# Reshaping a minibinder against TraA

The surface of TraA that this binder covers is built mostly from helices, with hydrophobic patches lying among arginines, lysines and polar side chains. The target protein comes from Pseudomonadota, and the sequence here may be just one domain of it. The binder is a 64-residue minibinder that meets it with two helices.

Target: MEVTNNEIAERRAMFEALNRETSEAAVAFRDYWRKEGERWREADKLVKSVVRGETPVTDEVIENCRLAVMRLHQIRYVLGQLMLPVGSPSPGVLDAVMDVIRRIGNDTTEATKNLKLILGWQAAARIEVEPE

Starting binder: MKEELFKRLKELSEKLKELFKQIEAVSESGEPDSNEIIVELLEAKNAVHDEKFSVLEKIFEADN

Predicted complex (target, then binder):
Amino acid sequence: MEVTNNEIAERRAMFEALNRETSEAAVAFRDYWRKEGERWREADKLVKSVVRGETPVTDEVIENCRLAVMRLHQIRYVLGQLMLPVGSPSPGVLDAVMDVIRRIGNDTTEATKNLKLILGWQAAARIEVEPE
Amino acid sequence: MKEELFKRLKELSEKLKELFKQIEAVSESGEPDSNEIIVELLEAKNAVHDEKFSVLEKIFEADN
Repeated sequence: MEVTNNEIAERRAMFEALNRETSEAAVAFRDYWRKEGERWREADKLVKSVVRGETPVTDEVIENCRLAVMRLHQIRYVLGQLMLPVGSPSPGVLDAVMDVIRRIGNDTTEATKNLKLILGWQAAARIEVEPE
Repeated sequence: MKEELFKRLKELSEKLKELFKQIEAVSESGEPDSNEIIVELLEAKNAVHDEKFSVLEKIFEADN
């Protein structure tokens, strides 16, 4: 429970080595998010507008929503892996990543719920129109 | 206590890998109801992520 000065130094050295790998993963996350974030935001807007009845349910919109939700889940997985078993993070990087993980978690949960609703509506629409 | 938290993180990460494999398999299957199955797997994945986040939060609090 108590931590000696030698243990602090050992943890810091170990942390710095892992932080180098975490920094590479943080760069990969940032680069990934830069590429995928705009598409996700567009699809999230579309998912919400479909749920609100403002945008027609089309196969293209549904596919875009599904891809966006799957990307959010992949992002959550990668962030979870970046928060690997160290528990001794660099303060600035960890705080930023934890904040992003929390917000992405909320967004992913909401997006998954909206996708489920849209798929239910698609199924209902097919029953009414499918014979044609 | 902290060792138990790290052990739980590893367990949850393995569950996520398995769920990802299941989603991939369903996506590649081309089955007519694959989207509904994928959503159920994504919901299960969300629950695992939520628990993993809670465990990470506890580890962070223990360090502070």

Every structure, and every gain, loss or tie in binding, is computed rather than measured. Each mutant carries one or more swaps in the binder and is compared with the reference, the best design up to that point.

## 1. V39Y+K52T

Would V39Y+K52T help or hurt the predicted interaction? It would hurt. In the reference, V39 on the second helix rests against target L115 and K116, while K52 lies against target G80 and hydrogen-bonds to Q81. Threonine may be too short to keep that bond, but the mutant cannot be placed reliably, so neither swap can be singled out.

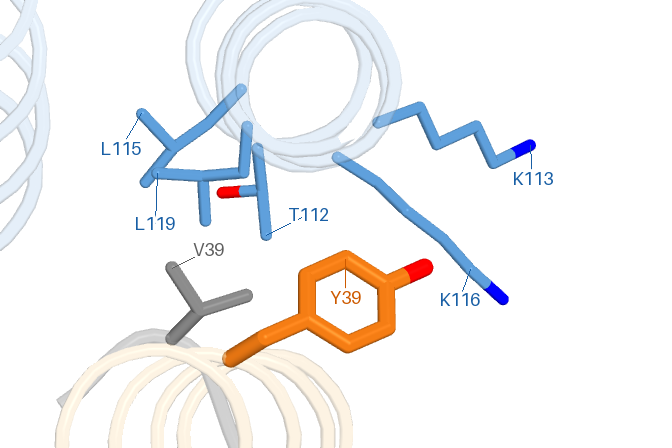
V39Y near target L115, K116 and L119, with the old side chain gray, the new one orange and target residues blue. Here and below, any dashes link polar atoms that lie close in one sampled model; the description keeps to bonds found in a majority of the models.

## 2. V39W+E43L

Rate V39W+E43L: helps, hurts or neutral? It is predicted to hurt badly. A large indole replaces the compact valine, and leucine cannot keep the salt bridge from E43 to target K116. Crowding is conceivable, but the binding position is again too uncertain to show a cause.

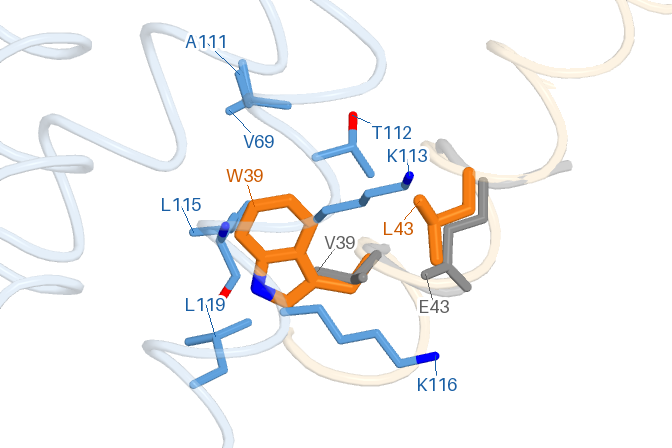
V39W+E43L laid onto the earlier design's pose, near target T112, L115 and K116.

## 3. L42F+K45V+H49Y

Is the modelled effect of L42F+K45V+H49Y on affinity positive, negative or null? Negative. All three original residues lie along the second helix, facing target H73, R76 or Y77. F42 reaches beyond target H73 to V69, M70 and L115, V45 stays on H73, and Y49 hydrogen-bonds to the backbone of target R76 and Y77.

On the first helix, F20 gains contacts, but S13 loses its hydrogen bond to target Q81 and L16 leaves target Y77. The larger rings may shift how the binder sits.

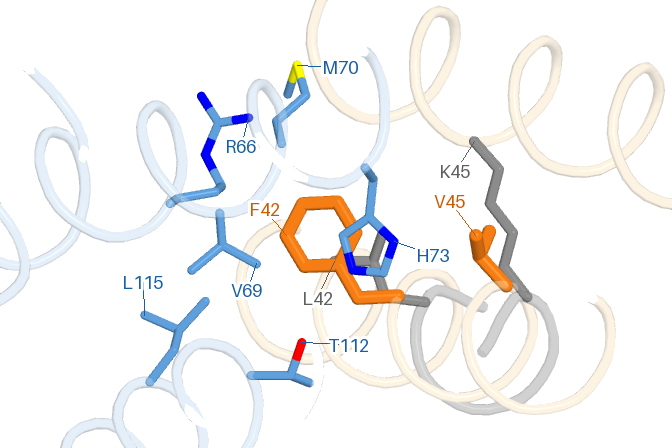
L42F and K45V near target V69, M70, H73 and L115.

## 4. F20S+I38T+L42Q

What happens to predicted binding when the binder carries F20S+I38T+L42Q? It probably deteriorates. Position 20 has no stable contact before or after, T38 gives up a faint touch on target R66, and Q42 keeps target H73 while adding V69. Binder S13 and L16 again lose their partners, and N46 trades a hydrogen bond to target R76 for one to H73. Making three hydrophobic side chains polar may loosen the binder's own packing.

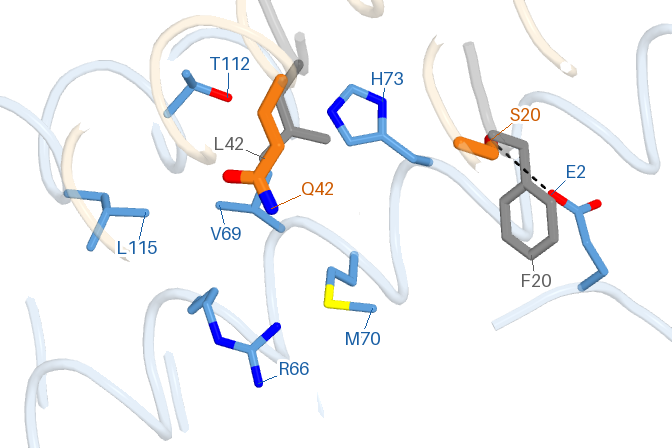
L42Q and F20S, with target V69, M70 and H73.

## 5. S27E

Consider S27E. Does it raise, lower or preserve predicted binding? It raises it. S27 only grazes target R66, whereas the longer, negatively charged glutamate forms a salt bridge with it. That pairing is the likely source of the gain, though binder K52 also picks up target L84. This mutant becomes the reference.

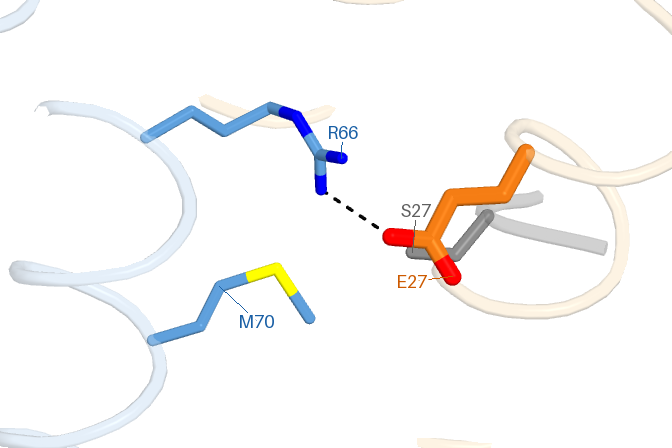
S27E beside target R66 and M70.

## 6. S34A+N46D+F60W

Would S34A+N46D+F60W help or hurt? It is predicted to help. D46 keeps the asparagine's hydrogen bond to target T112, turns the bond to R76 into a salt bridge, and lies against T109 in place of H73. Position 34 has no lasting target contact either way, and W60 keeps only target L94 where phenylalanine also met M83 and M98.

The new charge pair is an appealing explanation, but the swaps are not separated. All three enter the reference.

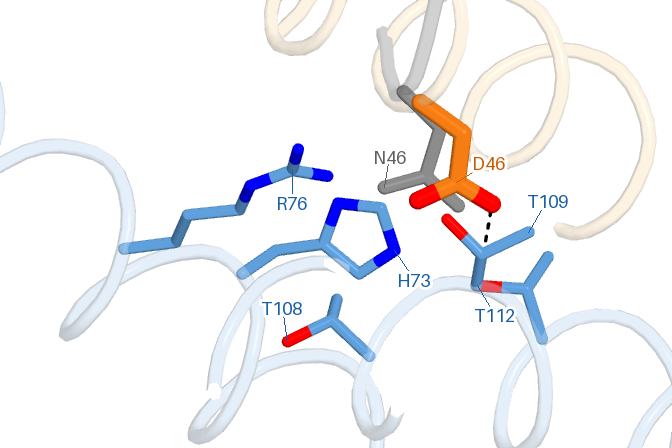
N46D among target H73, R76, T109 and T112.

## 7. D46L

Rate D46L: helps, hurts or neutral? Neutral, by prediction. Leucine gives up the salt bridge to target R76 and the hydrogen bond to T112, and nestles against target H73, T108, T109 and T112. Nonpolar packing apparently compensates, so charge is not essential here. The reference keeps D46.

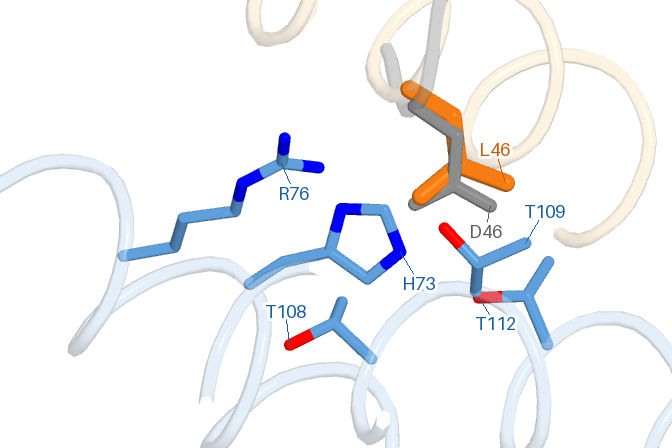
D46L among target H73, R76, T108, T109 and T112.

## 8. I38E

Is the computed effect of I38E on affinity positive, negative or null? Strongly negative. I38 lies against target R66, and glutamate keeps that contact while adding a salt bridge. However, binder N35 loses its hydrogen bond to R66, and farther off S13 and K52 lose target Q81 and G80, respectively. With binder E27 already paired to this arginine, another acid may disrupt its surroundings while removing useful hydrophobic bulk.

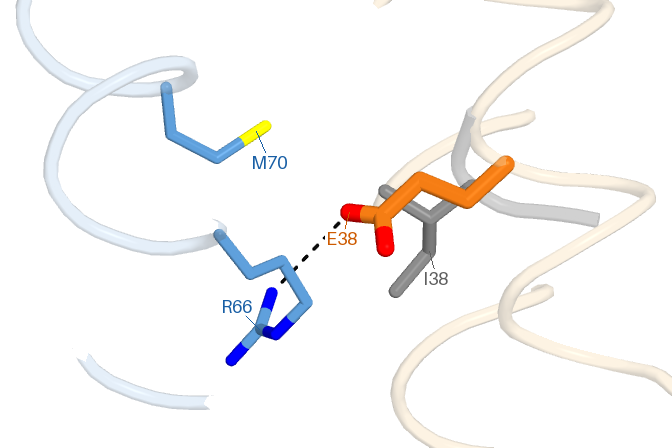
I38E beside target R66 and M70.

## 9. L16N+K45D

What happens to modelled binding with L16N+K45D? It probably improves. N16 lies against target Y77, as leucine did. D45 keeps the lysine's contact with target H73, adds a hydrogen bond to it and forms a salt bridge with target R76. Binder D50 loses its own bridge to R76, while D46 gains a hydrogen bond to target T109.

Replacing a positive charge with a negative one beside an arginine plausibly explains the gain, although N16 may contribute. Both swaps join the reference.

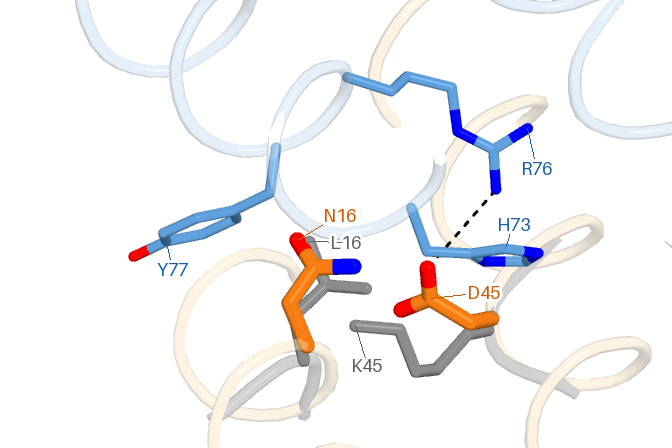
K45D and L16N near target H73, R76 and Y77.

## 10. D45E+L56R

Consider D45E+L56R. Does it raise, lower or preserve expected binding? It preserves it. E45 retains the hydrogen bond to target H73 and the bridge to R76, suggesting that either acid serves. L56 only brushes target M83 and M98, while R56 meets M98 and hydrogen-bonds to the G80 backbone, with no net benefit. The reference stands.

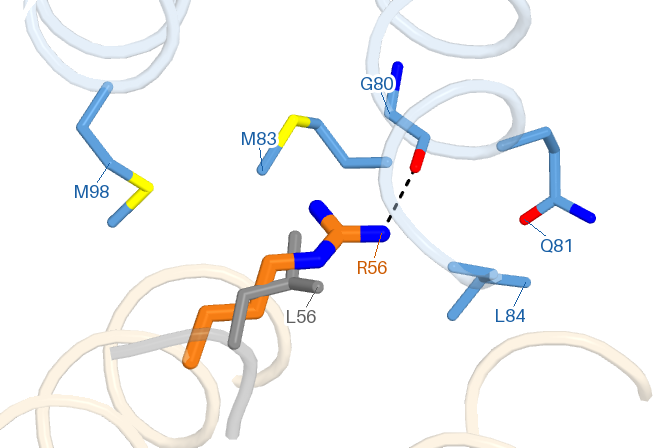
L56R near target G80, M83 and M98.

## 11. H49Q

Would H49Q help or hurt the modelled interaction? It would hurt. H49 sits against target R76 and G105. Glutamine keeps R76 but moves from G105 to Y77 and hydrogen-bonds to the target H73 backbone. Binder D45 loses its bridge to R76 and D46 its bond to target T109, although other polar contacts form, including a bridge from binder D50 to R76. The histidine may help organize this network.

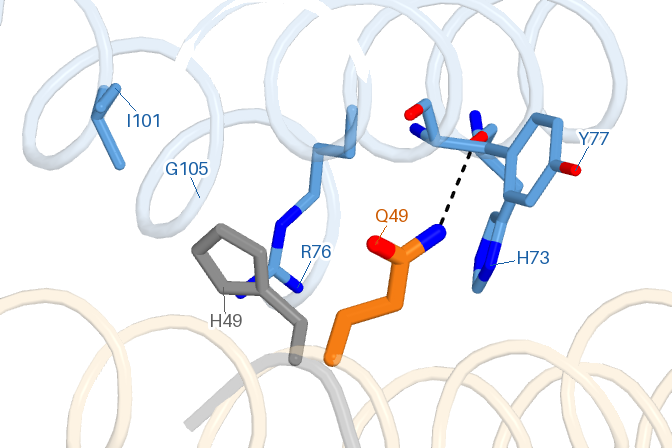
H49Q among target H73, R76, Y77 and G105.

## 12. F6H+E57Q

Rate F6H+E57Q: helps, hurts or neutral? The prediction is neutral. H6 lacks the phenylalanine's contact with P85 in a target loop, and Q57 loses the salt bridge to target R102, only skimming it and M98. Both original contacts seem dispensable, but the reference keeps them.

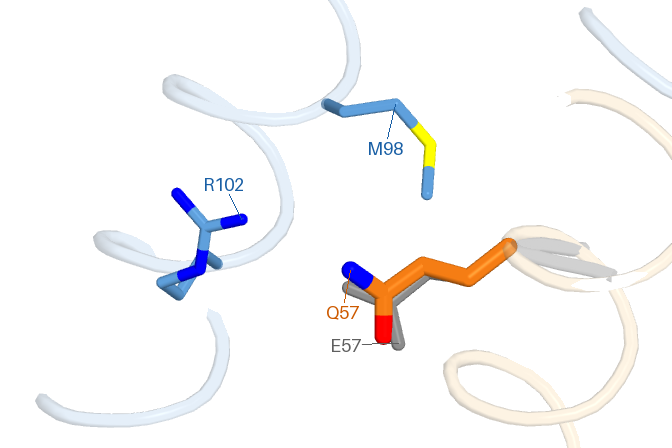
E57Q beside target M98 and R102.

## 13. E43L

Is the predicted effect of E43L on affinity positive, negative or null? Null. Leucine abandons the bridge to target K116 and settles against T112, while binder E40 takes over the pairing with K116, perhaps covering the loss. This points toward V39W as the trouble in mutant 2, though the reference has changed since then. E43 stays.

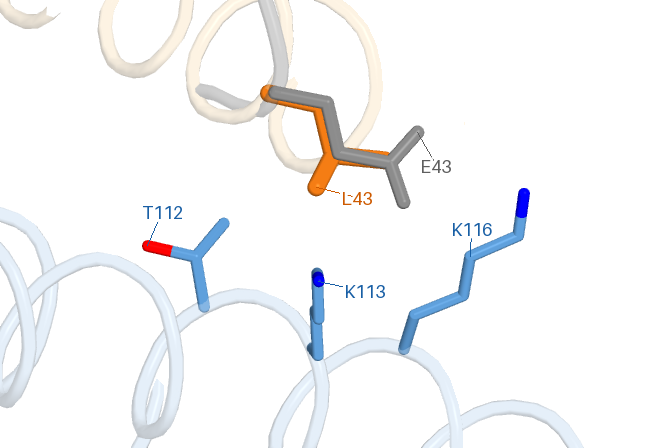
E43L near target T112 and K116.

## 14. S13T+H49Q+E57K

What happens to computed binding with S13T+H49Q+E57K? It probably stays level. T13 keeps the hydrogen bond to target Q81, Q49 bonds to the backbone of target H73 and Y77, and K57 exchanges the bridge to target R102 for contact with M98. Binder D45 and D46 both lose their bridges to target R76, and D50 gains one.

The contacts do not explain why H49Q is tolerated here when it is costly alone. The reference is unchanged.

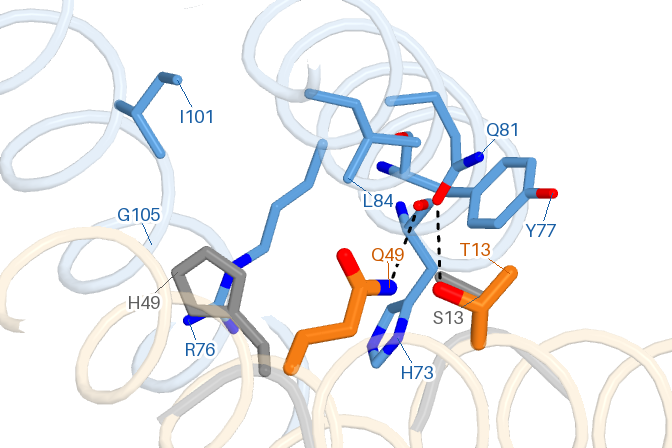
H49Q and S13T, with target H73, R76, Y77 and Q81.

## 15. L9W+F20L+D46I

Consider L9W+F20L+D46I. Does it raise, lower or preserve predicted binding? It lowers it. W9 stays on target L84, while L20 keeps target Y77 but loses H73. I46 exchanges the aspartate's polar bonds for packing against target H73, T109 and T112, and binder D45 also loses its bridge to target R76.

Since leucine is tolerated at 46, lost charge alone is a doubtful explanation. Isoleucine's branching, its poorer fit with this reference, or either companion swap could be responsible.

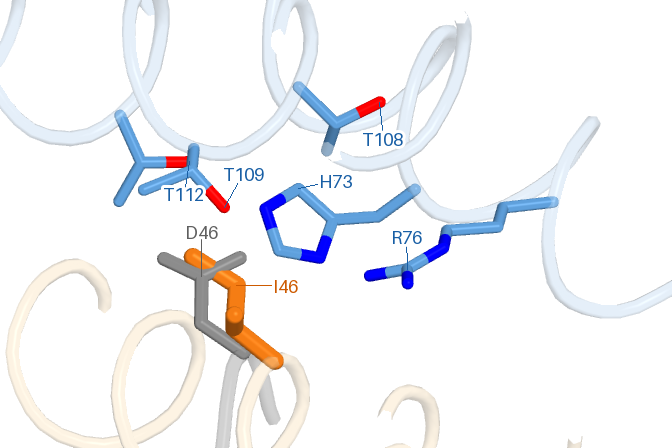
D46I among target H73, R76, T109 and T112.

## 16. S13T

Would S13T help or hurt the computed interaction? Neither, really. Threonine keeps a hydroxyl for the hydrogen bond to target Q81 and adds contact with Y77, to no evident advantage. The reference retains serine.

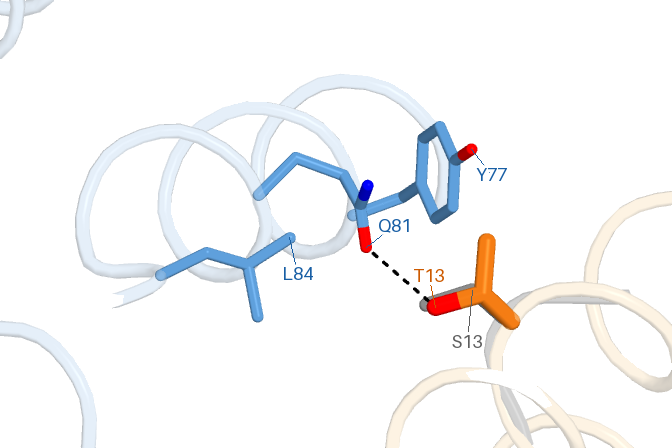
S13T near target Y77 and Q81.

## 17. L42Y

Rate L42Y: helps, hurts or neutral? It is expected to hurt severely. L42 fits against target M70 and H73, and tyrosine extends to V69, T112 and L115 as well. Yet binder I23 loses target M70, I38 loses R66, and S13 loses its bond to Q81. The ring probably wedges its neighbors away, echoing the phenylalanine-bearing mutant 3.

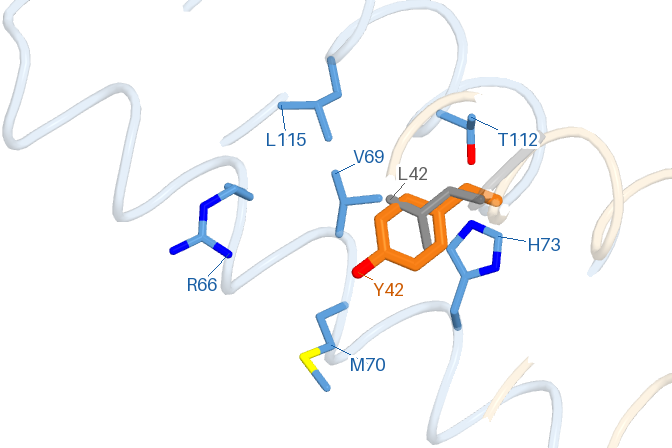
L42Y among target V69, M70, H73, T112 and L115.

## 18. N35Y

Is the modelled effect of N35Y on affinity positive, negative or null? Null. Tyrosine still lies against target R66 and L119, adds I62, and hydrogen-bonds to target E63 in place of R66. Binder V39 slips off target L119 and E43 packs less against K116, so gains and losses may cancel. N35 remains.

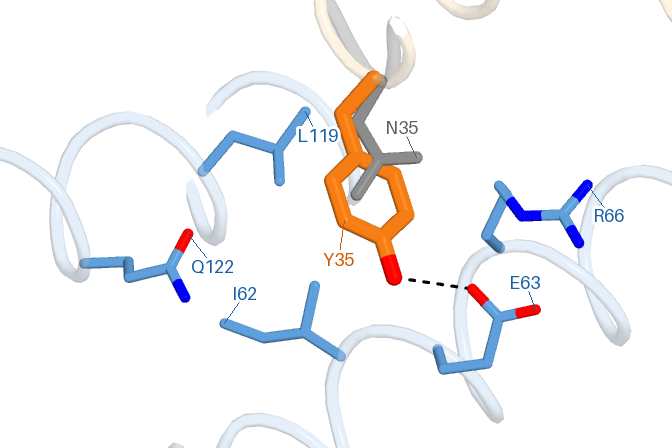
N35Y near target I62, E63, R66 and L119.

## 19. V39Y+E43Y

What happens to predicted binding with V39Y+E43Y? It probably stays level. Y39 keeps target K116 and exchanges L115 and L119 for T112. Y43 loses the bridge to K116 and only grazes T112. Tyrosine can thus be accommodated at 39, which casts suspicion on K52T in mutant 1, although the backgrounds differ. Neither swap is kept.

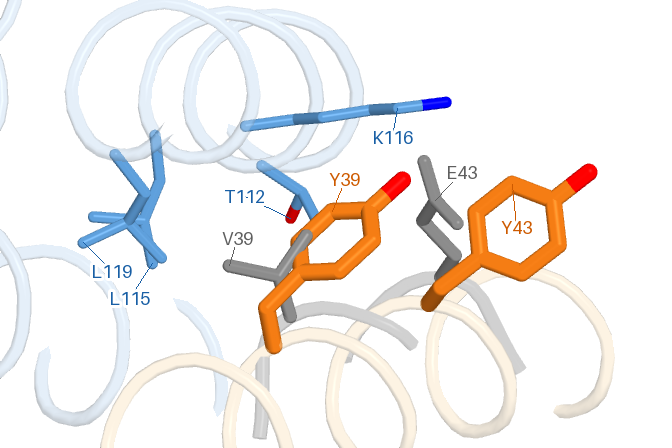
V39Y+E43Y near target T112, L115, K116 and L119.

## The resulting design

The best design is mutant 9, carrying L16N+S27E+S34A+K45D+N46D+F60W. It is predicted to bind far better than the starting binder, and its interface is modelled with confidence.

Final binder: MKEELFKRLKELSEKNKELFKQIEAVEESGEPDANEIIVELLEADDAVHDEKFSVLEKIWEADN

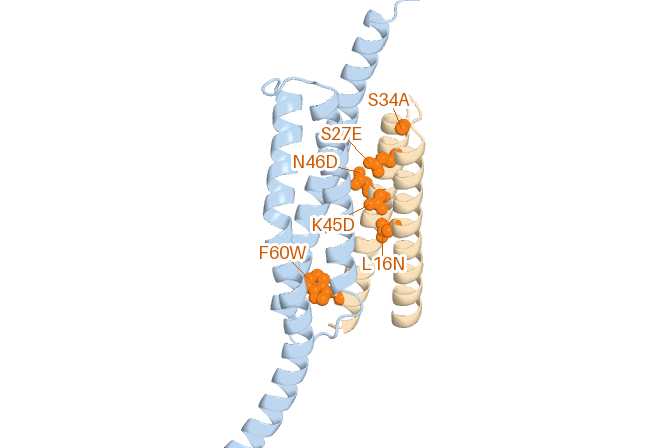
The whole final complex, with the target pale blue, the binder pale orange and side chains that differ from the start as orange spheres.

## What TraA wants from a binder

The predictions favor well-placed acids facing the target's arginines: glutamate at binder position 27 for R66, and aspartate or glutamate at 45 for R76 and H73. Position 46 accepts aspartate or, in the setting tested, leucine.

They also favor moderate hydrophobic side chains in between, with I38 against target R66 and L42 against M70 and H73. Histidine is the safer choice at 49, and a small hydroxyl at 13 suits target Q81. Binder F20, I23, V39, K52, F53 and W60 complete the modelled interface, though none is tested alone. Positions 6, 35, 43, 56 and 57 appear more forgiving.

The predictions argue against an acid at 38, an aromatic ring at 42 and, less certainly, glutamine at 42, tryptophan at 39 or threonine at 52. An added contact appears worthwhile only when the rest of the binder stays well seated.